Designing a nanobody against a Massilia TlpA-family protein

The target is a protein of the TlpA disulfide reductase family from an unclassified Massilia, possibly a single domain of it. The binding site is a helical stretch and the loops beside it.

Target sequence: FAAVAGAPVAPPLPELALKRLDGGSVDLRSLAGKPMVVNLWATWCPPCRREMPALGAAQAAHPEVEFVFVNQAEDAATVVRYLDGARLTLANVLIDPIRALARATDVKGYPTTLFYDRHGRLAARHMGELSPAQLRERLEALR

Starting nanobody: EVQLVESGGGLVQAGGSLRLSCVASGIKVRLHRVAWYRQPPGNERDWVATIVGDSALLADSVKGRFTVSRDNAKNTLYLQMNSLEPEDTATYYCWDGRNQIWGQGTLVTVSS

The predicted pose of the binder on its target:
């Protein structure tokens, strides 16, 4: 017998409900329908902190893209103190105290940014700090 | 429609106190992350204080002098400012993090 090789299926956006920093909960799949940028980060992570202003600016500039910032393994007060103190007025900040997203996506380090197409399929994974140029390239590819 | 309206600003001498109010409509302040920011003349907005859930958080520059609180029945966020210094002179803004909405601001001037 012979195995027929098929094209790899891009992993779908995980089925996870997470608490919003700003109140309420969201199921990640309920945000599908647009290209999505999912950023896994922590307040103690220097490259996370360095890239956050550019990600925030991109969020403001690209309403056609769903940006989601998923904090890993920290409580809401820690995240609020960092973001508000750094003057980062991001939307869609989610809290993941047990690292459910990192486990579901096999993310081993921060920052990691996952790029999902409008059908909820993973189109790219970027491990480490994103430069503004790299972010622009990835956003263009999601069009 | 979400609106935030600040009041209580004014002129005060150094060492004095003021209480600012932010009256919200279209949201319940109990259920949102709401914050005070200030913009000193000629400078960028700086974070002052945030209330979210049962947590009240203050910037290091005002810790020990300011407190943030809310009155759920009046749907109002407060900033109590004590031991005011000339460096506290700014326009103070209320912000709702969920809706990304700012108030129009209230001016505080602290004279030496």
């Amino acid at each position: 017998f012979a195995a027929v090789a098929g094209a790899p299926v891009a992993p779908p956006l995980p089925e996870l409900a997470l608490k919003r920093l700003d109140g309420g909960s969201v199921d990640l799949r309920s945000l599908a329908g647009k290209p999505m940028v999912v950023n896994l980060w922590a307040t103690w992570c220097p490259p996370c902190r360095r890239e956050m202003p550019a990600l925030g600016a991109a969020q403001a500039a690209h309403p056609e893209v769903e940006f989601v910032f998923v904090n890993q393994a920290e409580d809401a007060a820690t995240v609020v103190r960092y973001l508000d103190g750094a003057r980062l007025t991001l939307a869609n900040v989610l809290i993941d105290p047990i690292r459910a997203l990192a486990r579901a996506t096999d993310v081993k380090g921060y920052p990691t940014t996952l790029f999902y197409d409008r059908h909820g399929r993973l189109a790219a994974r970027h491990m480490g700090e994103l430069s503004p140029a790299q972010l622009r390239e990835r956003l263009e590819a999601l069009r | 429609e979400v609106q935030l309206v600040e009041s209580g600003g004014g002129l005060v001498q150094a060492g004095g106190s003021l209480r600012l109010s932010c009256v919200a409509s279209g949201i319940k302040v109990r259920l949102h992350r709401v914050a005070w920011y200030r913009q000193p003349p000629g400078n960028e907005r700086d974070w002052v204080a945030t209330i979210v859930g049962d947590s009240a958080l203050l910037a290091d520059s005002v810790k020990g002098r300011f407190t943030v609180s809310r009155d759920n029945a009046k749907n109002t966020l407060y900033l109590q400012m004590n031991s005011l210094e000339p460096e506290d002179t700014a326009t103070y803004y209320c912000w709702d993090g969920r809706n990304q909405i700012w108030g129009q601001g209230t001016l505080v001037t602290v004279s030496s």

Nothing here has been made or tested; all structures and binding effects are predictions. Numbering is sequential along each chain, not by an antibody scheme. Each step mutates the current lead, initially the starting nanobody, and is compared with it.

1. Binder Arg33, in CDR1, rests against target Leu21 and Val80 and forms a salt bridge with Asp84. Is p.Arg33Lys predicted to bind worse than the current lead? Yes, it is. The variant has no reliable pose. Lysine keeps the charge, so arginine's reach and broad guanidinium group probably matter too.

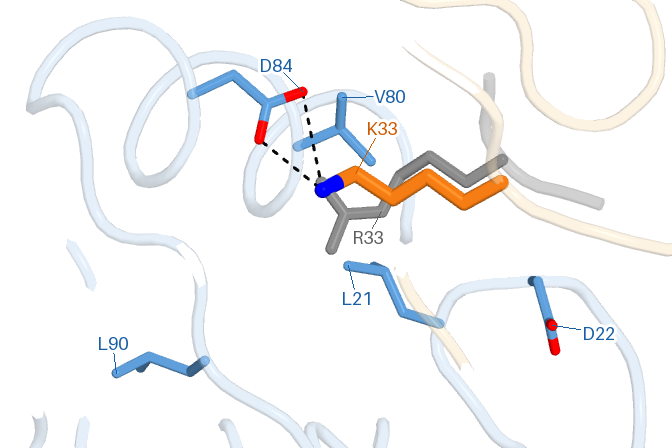
p.Arg33Lys near target Leu21, Val80 and Asp84, with the old side chain gray, the new one orange and target residues blue. Throughout, dashed lines are the polar contacts of just the one model drawn; a bond that most other predictions lack is treated as absent in the text.

2. What is the predicted outcome of p.Arg33Gly, at the same partner of target Asp84? A large reduction in binding. The placement is again uncertain, but glycine can supply neither the salt bridge nor the side-chain packing.

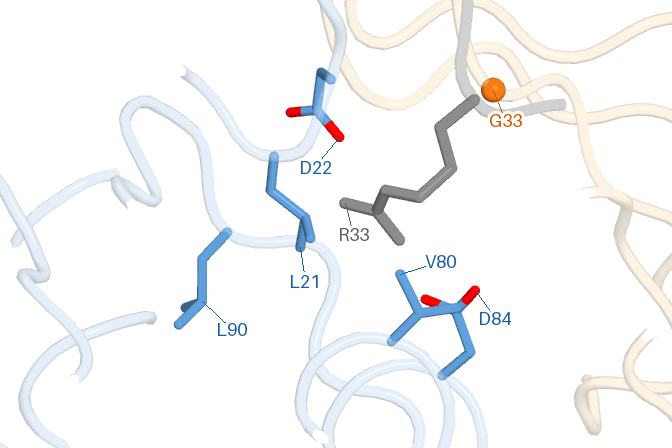
p.Arg33Gly, overlaid on the earlier pose, near target Leu21, Val80 and Asp84.

3. In CDR3, binder Arg98 lies near the like-charged target Arg20, and Gln100 hydrogen-bonds to the backbone of target Thr89 and Leu90. Would p.Arg98Tyr + p.Gln100Leu make a stronger or weaker candidate? Weaker, by prediction. No dependable pose emerges. Losing glutamine's hydrogen bonds may outweigh any relief of repulsion, though the two effects cannot be separated.

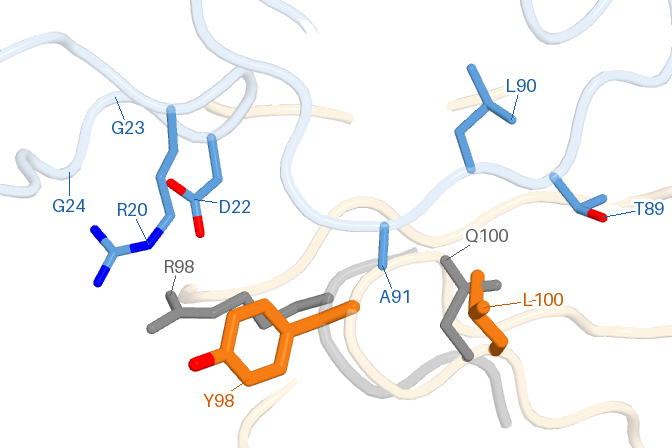
p.Arg98Tyr + p.Gln100Leu with target Arg20, Thr89 and Leu90.

4. Does p.Gln100Trp alone, replacing that link to the target backbone, improve predicted binding? No, it worsens it. The new contacts are uncertain; a bulky ring may be a poor substitute for a slender amide beside this loop.

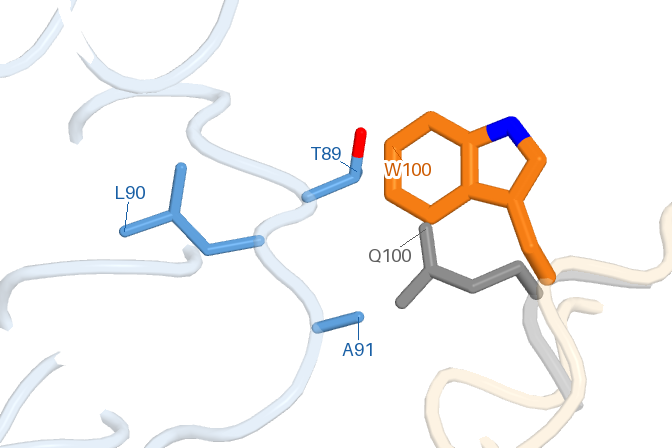
p.Gln100Trp, overlaid on the earlier pose, beside target Thr89, Leu90 and Ala91.

5. What is the expected effect of p.Arg98Asn + p.Gln100Trp, which changes the neighbor of target Arg20 as well as the backbone-bonding glutamine? It is expected to diminish binding. The pose remains unresolved, and removing the charge at binder position 98 does not appear to rescue the tryptophan.

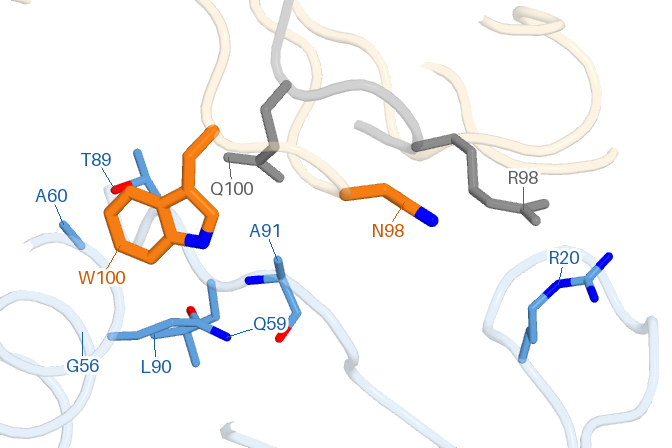
p.Arg98Asn + p.Gln100Trp with target Arg20, Thr89 and Leu90.

6. Binder Thr50, in CDR2, touches target Val80 and hydrogen-bonds to Asp84. Would p.Thr50Leu tighten or loosen the modelled grip? Loosen it greatly. There is no trustworthy pose to inspect, but leucine lacks a hydroxyl and would probably crowd the target's carboxylate with nonpolar bulk.

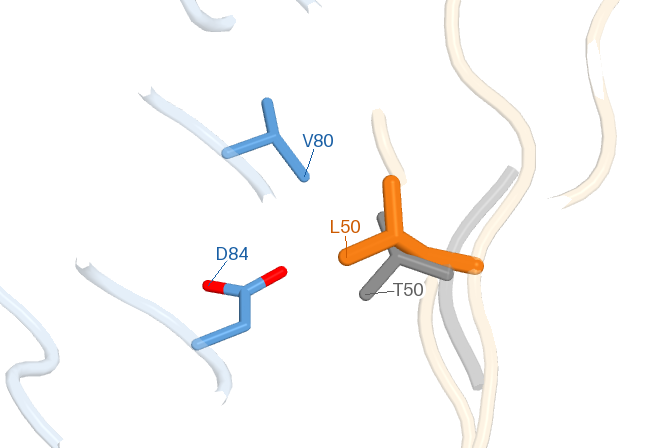
p.Thr50Leu, overlaid on the earlier pose, near target Val80 and Asp84.

7. Binder Ser55, in CDR2, only grazes target Ala77. Is p.Ser55Leu predicted to bind worse than the current lead? No, it binds better in the model and is carried forward. Leucine lies against target Ala76 and Ala77, although binder Arg33 loses touch with target Val80. The small alanines plausibly leave a nonpolar patch that leucine covers better than serine.

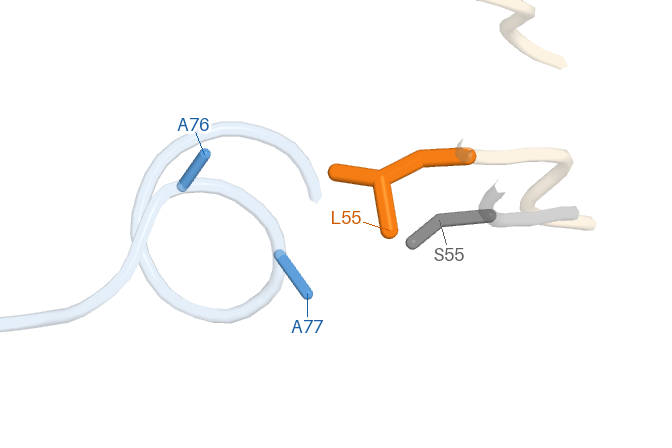
p.Ser55Leu beside target Ala76 and Ala77.

8. Binder Leu57, also in CDR2, sits against target Ala77 and Val80. What is the predicted outcome of p.Leu57Val? An improvement, and this variant becomes the current lead. Valine keeps those contacts and also meets target Arg81, while binder Gln100 leaves target Ala91. The shorter side chain may let the binder settle more snugly on the helix.

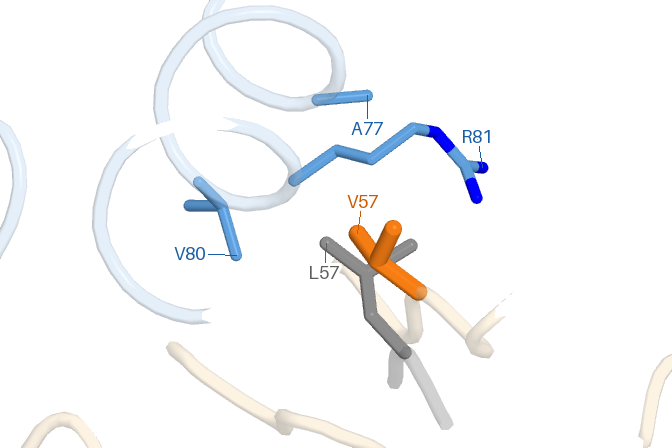
p.Leu57Val with target Ala77, Val80 and Arg81.

9. Binder Arg33 now touches target Leu21 and Asp22 while pairing with Asp84. Would p.Arg33His be a stronger or weaker candidate? Weaker, the prediction suggests. Histidine touches and hydrogen-bonds to target Asp84, but the salt bridge goes, as do those from binder Asp46 to target Arg87 and binder Arg98 to target Asp22. Shorter and mostly neutral, it seems to lack both arginine's reach and its charge.

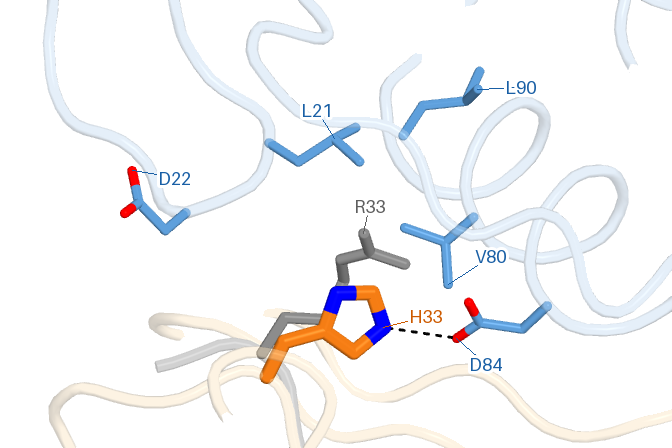
p.Arg33His near target Leu21, Asp22 and Asp84.

10. Binder Leu58, in CDR2, makes a backbone hydrogen bond with target Arg81. Does p.Leu58Glu improve predicted binding? Yes, and it is kept. Yet glutamate hardly reaches target Arg81, binder Arg33 leaves target Leu21, and binder Arg98 loses its salt bridge with target Asp22. The contacts do not explain the gain; longer-range attraction to the target's arginine is one possibility.

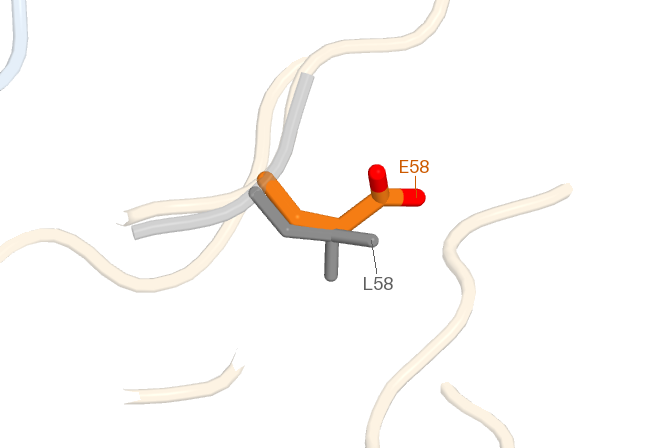
p.Leu58Glu, with no target residue near enough to draw.

11. Binder Val52, in CDR2, nestles against target Leu21 and Asp22. What is the expected effect of p.Val52Phe? It is expected to diminish binding sharply. The ring contacts target Leu21, Ala76 and Val80, but binder Leu55 comes away from target Ala76. Phenylalanine probably takes up room its neighbor needs.

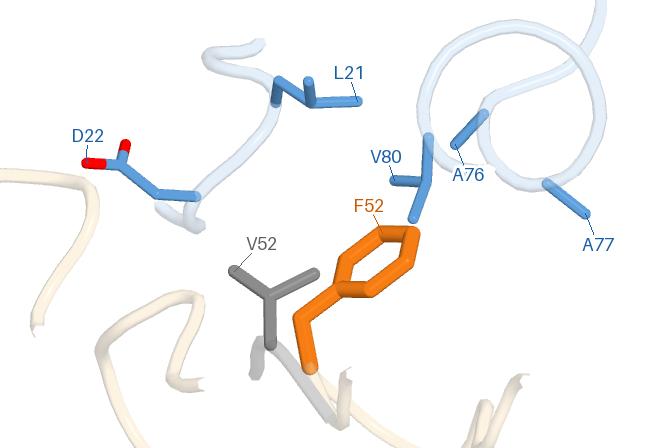
p.Val52Phe among target Leu21, Asp22, Ala76 and Val80.

12. With binder Val52 on target Leu21 and Asp22, and binder Leu55 on target Ala76 and Ala77, would p.Val52Glu + p.Leu55Tyr tighten or loosen the modelled grip? Loosen it greatly. The variant cannot be placed with confidence. Glutamate could repel target Asp22 and tyrosine could be too large, but this pair cannot apportion the loss.

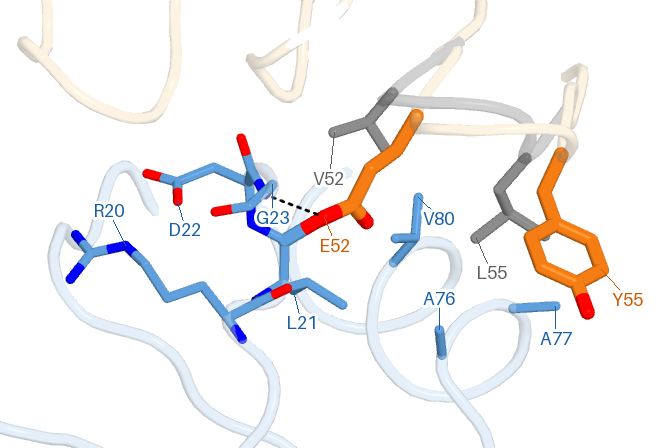
p.Val52Glu + p.Leu55Tyr near target Leu21, Asp22, Ala76 and Ala77.

13. Is p.Leu55Tyr alone, replacing the leucine on target Ala76 and Ala77, predicted to bind worse than the current lead? Yes, much worse. Tyrosine still covers both alanines, but the pose shifts and binder Tyr37 loses its hydrogen bond to the backbone of target Asp84. The ring apparently fits only by displacing the binder. It suffices for a large loss, so the role of Glu52 in step 12 stays unknown.

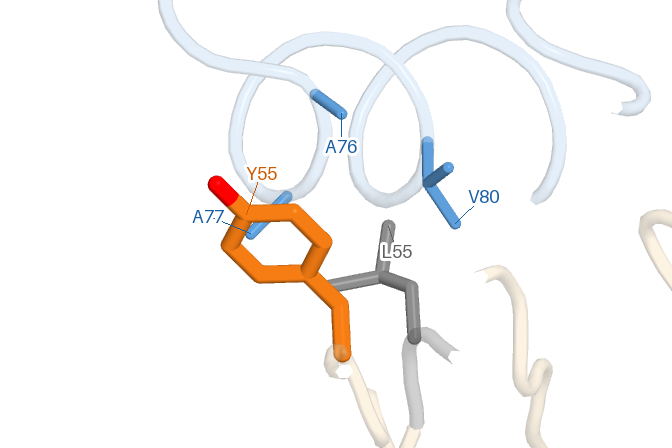
p.Leu55Tyr with target Ala76, Ala77 and Val80.

14. Binder Ala56 has no lasting target contact, and Gln100 now leans on target Thr89. What is the predicted outcome of p.Ala56Thr + p.Gln100Leu? A reduction. Threonine makes no stable contact either, and leucine still touches target Thr89. Binder Arg33 gains contact with target Leu21 and Asp22, but binder Arg98 approaches the like-charged target Arg20, and binder Tyr37 loses its bond to target Asp84. These shifts may explain the loss, which cannot be assigned to either mutation.

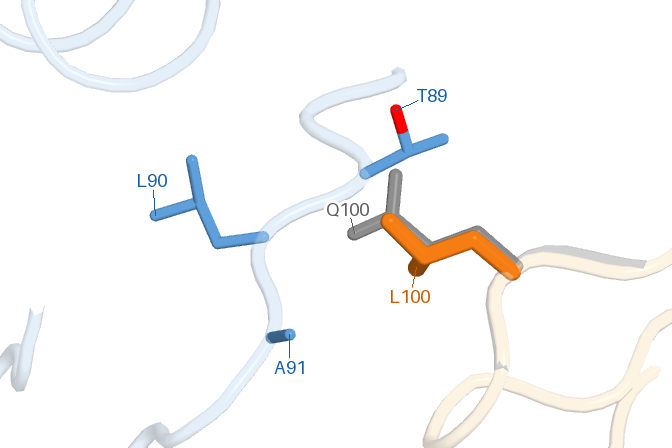
Position 100 in p.Ala56Thr + p.Gln100Leu, with the old binder overlaid on the new pose, beside target Thr89, Leu90 and Ala91.

15. Binder Thr50 still touches target Val80 and hydrogen-bonds to Asp84. Would p.Thr50Ser be a stronger or weaker candidate? Neither; it is predicted to be about equivalent, and threonine stays. Serine keeps the hydrogen bond but gives up the packing. Together with step 6, this suggests that a small hydroxyl-bearing side chain matters more than threonine's methyl group.

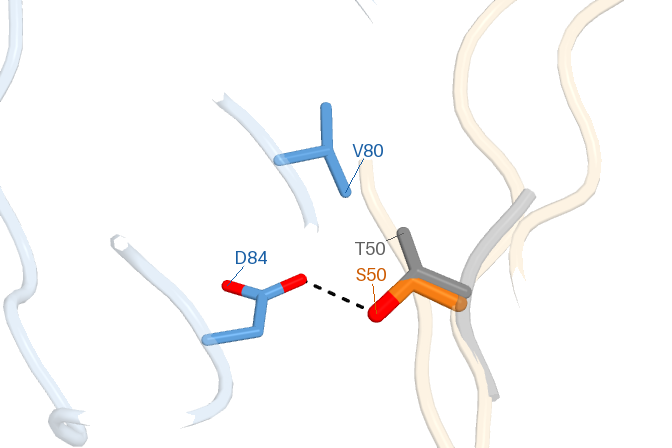
p.Thr50Ser near target Val80 and Asp84.

16. Neither binder Val34, in CDR1, nor Gly97, in CDR3, contacts the target consistently. Does p.Val34Met + p.Gly97His improve predicted binding? Yes, and both mutations join the current lead. Histidine rests on target Thr89 and hydrogen-bonds to the backbone of Leu90, while methionine makes no lasting contact. The new hold on the loop is a plausible cause, but neither mutation is tried alone, and methionine could act within the fold.

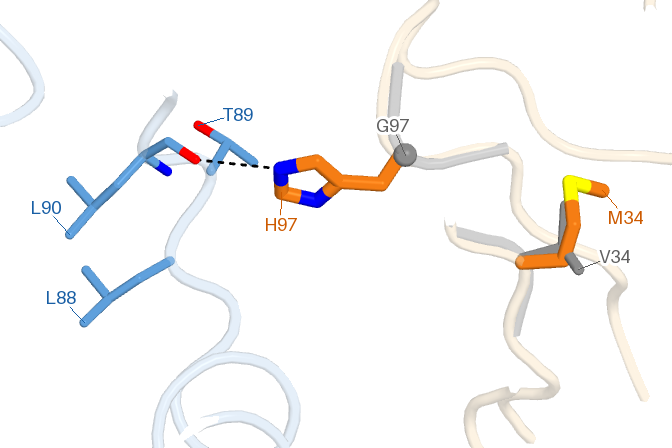
p.Val34Met + p.Gly97His with target Leu88, Thr89 and Leu90.

17. Binder Trp95, in CDR3, just brushes target Thr89. Would p.Trp95Tyr tighten or loosen the modelled grip? Likely neither, so tryptophan remains. Tyrosine hydrogen-bonds to target Thr89, as binder His97 now does too, and binder Thr50 and His97 gain packing against target Asp84. The added contacts bring no clear benefit, perhaps because the new hydrogen bonds merely replace ones to water.

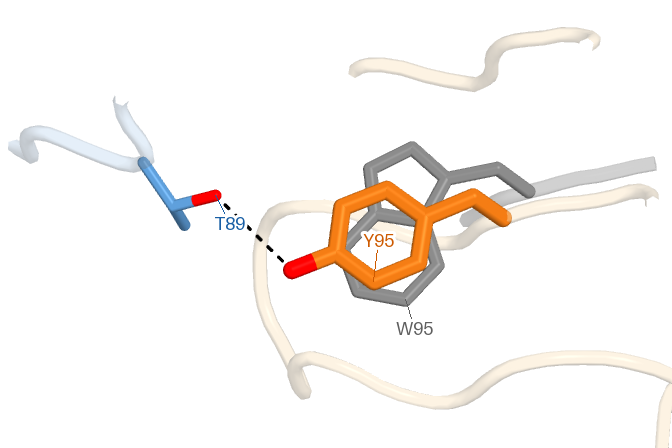
p.Trp95Tyr beside target Thr89.

The best design comes from step 16 and carries p.Val34Met + p.Ser55Leu + p.Leu57Val + p.Leu58Glu + p.Gly97His. It is predicted to bind far better than the starting nanobody, with a confidently modelled interface.

Final nanobody: EVQLVESGGGLVQAGGSLRLSCVASGIKVRLHRMAWYRQPPGNERDWVATIVGDLAVEADSVKGRFTVSRDNAKNTLYLQMNSLEPEDTATYYCWDHRNQIWGQGTLVTVSS

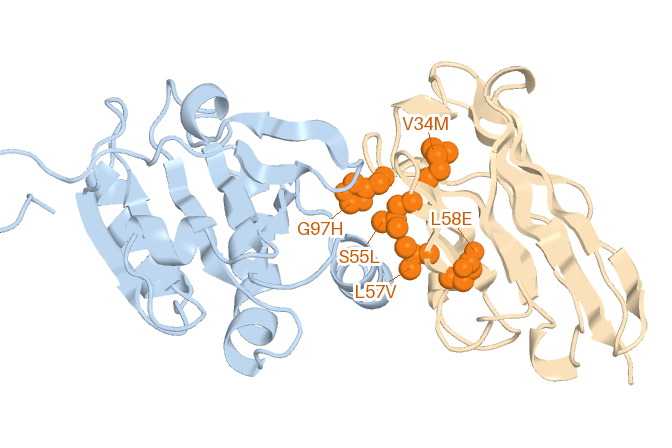
The final complex, with the target pale blue, the binder pale orange and side chains that differ from the start as orange spheres.

The predictions favor a polar anchor around target Asp84: arginine at binder position 33 for the salt bridge, and threonine or serine at 50 for a hydrogen bond. In the final model the framework surrounds this anchor. Binder Tyr37 bonds to the backbone of target Asp84, Trp47 lies over target Arg81, Asp84 and Gly85, and Glu44 and Arg45 hold target Arg87 by a salt bridge and a backbone hydrogen bond, respectively. None of these framework positions is mutated here.

Next to the anchor, the predictions favor modest aliphatic side chains: binder Val52 on target Leu21 and Asp22, Leu55 on target Ala76 and Ala77, and Val57 on target Ala77, Val80 and Arg81. They also favor binder Glu58, for unclear reasons, and His97 against target Thr89 and Leu90, tried only alongside Met34. Tryptophan and tyrosine serve about equally at binder position 95.

They disfavor lysine, histidine or glycine at binder position 33, leucine at 50, phenylalanine at 52, tyrosine at 55 and tryptophan at 100, where glutamine is the safer choice. On this target, a close fit that preserves the Asp84 anchor appears to be worth more than added bulk.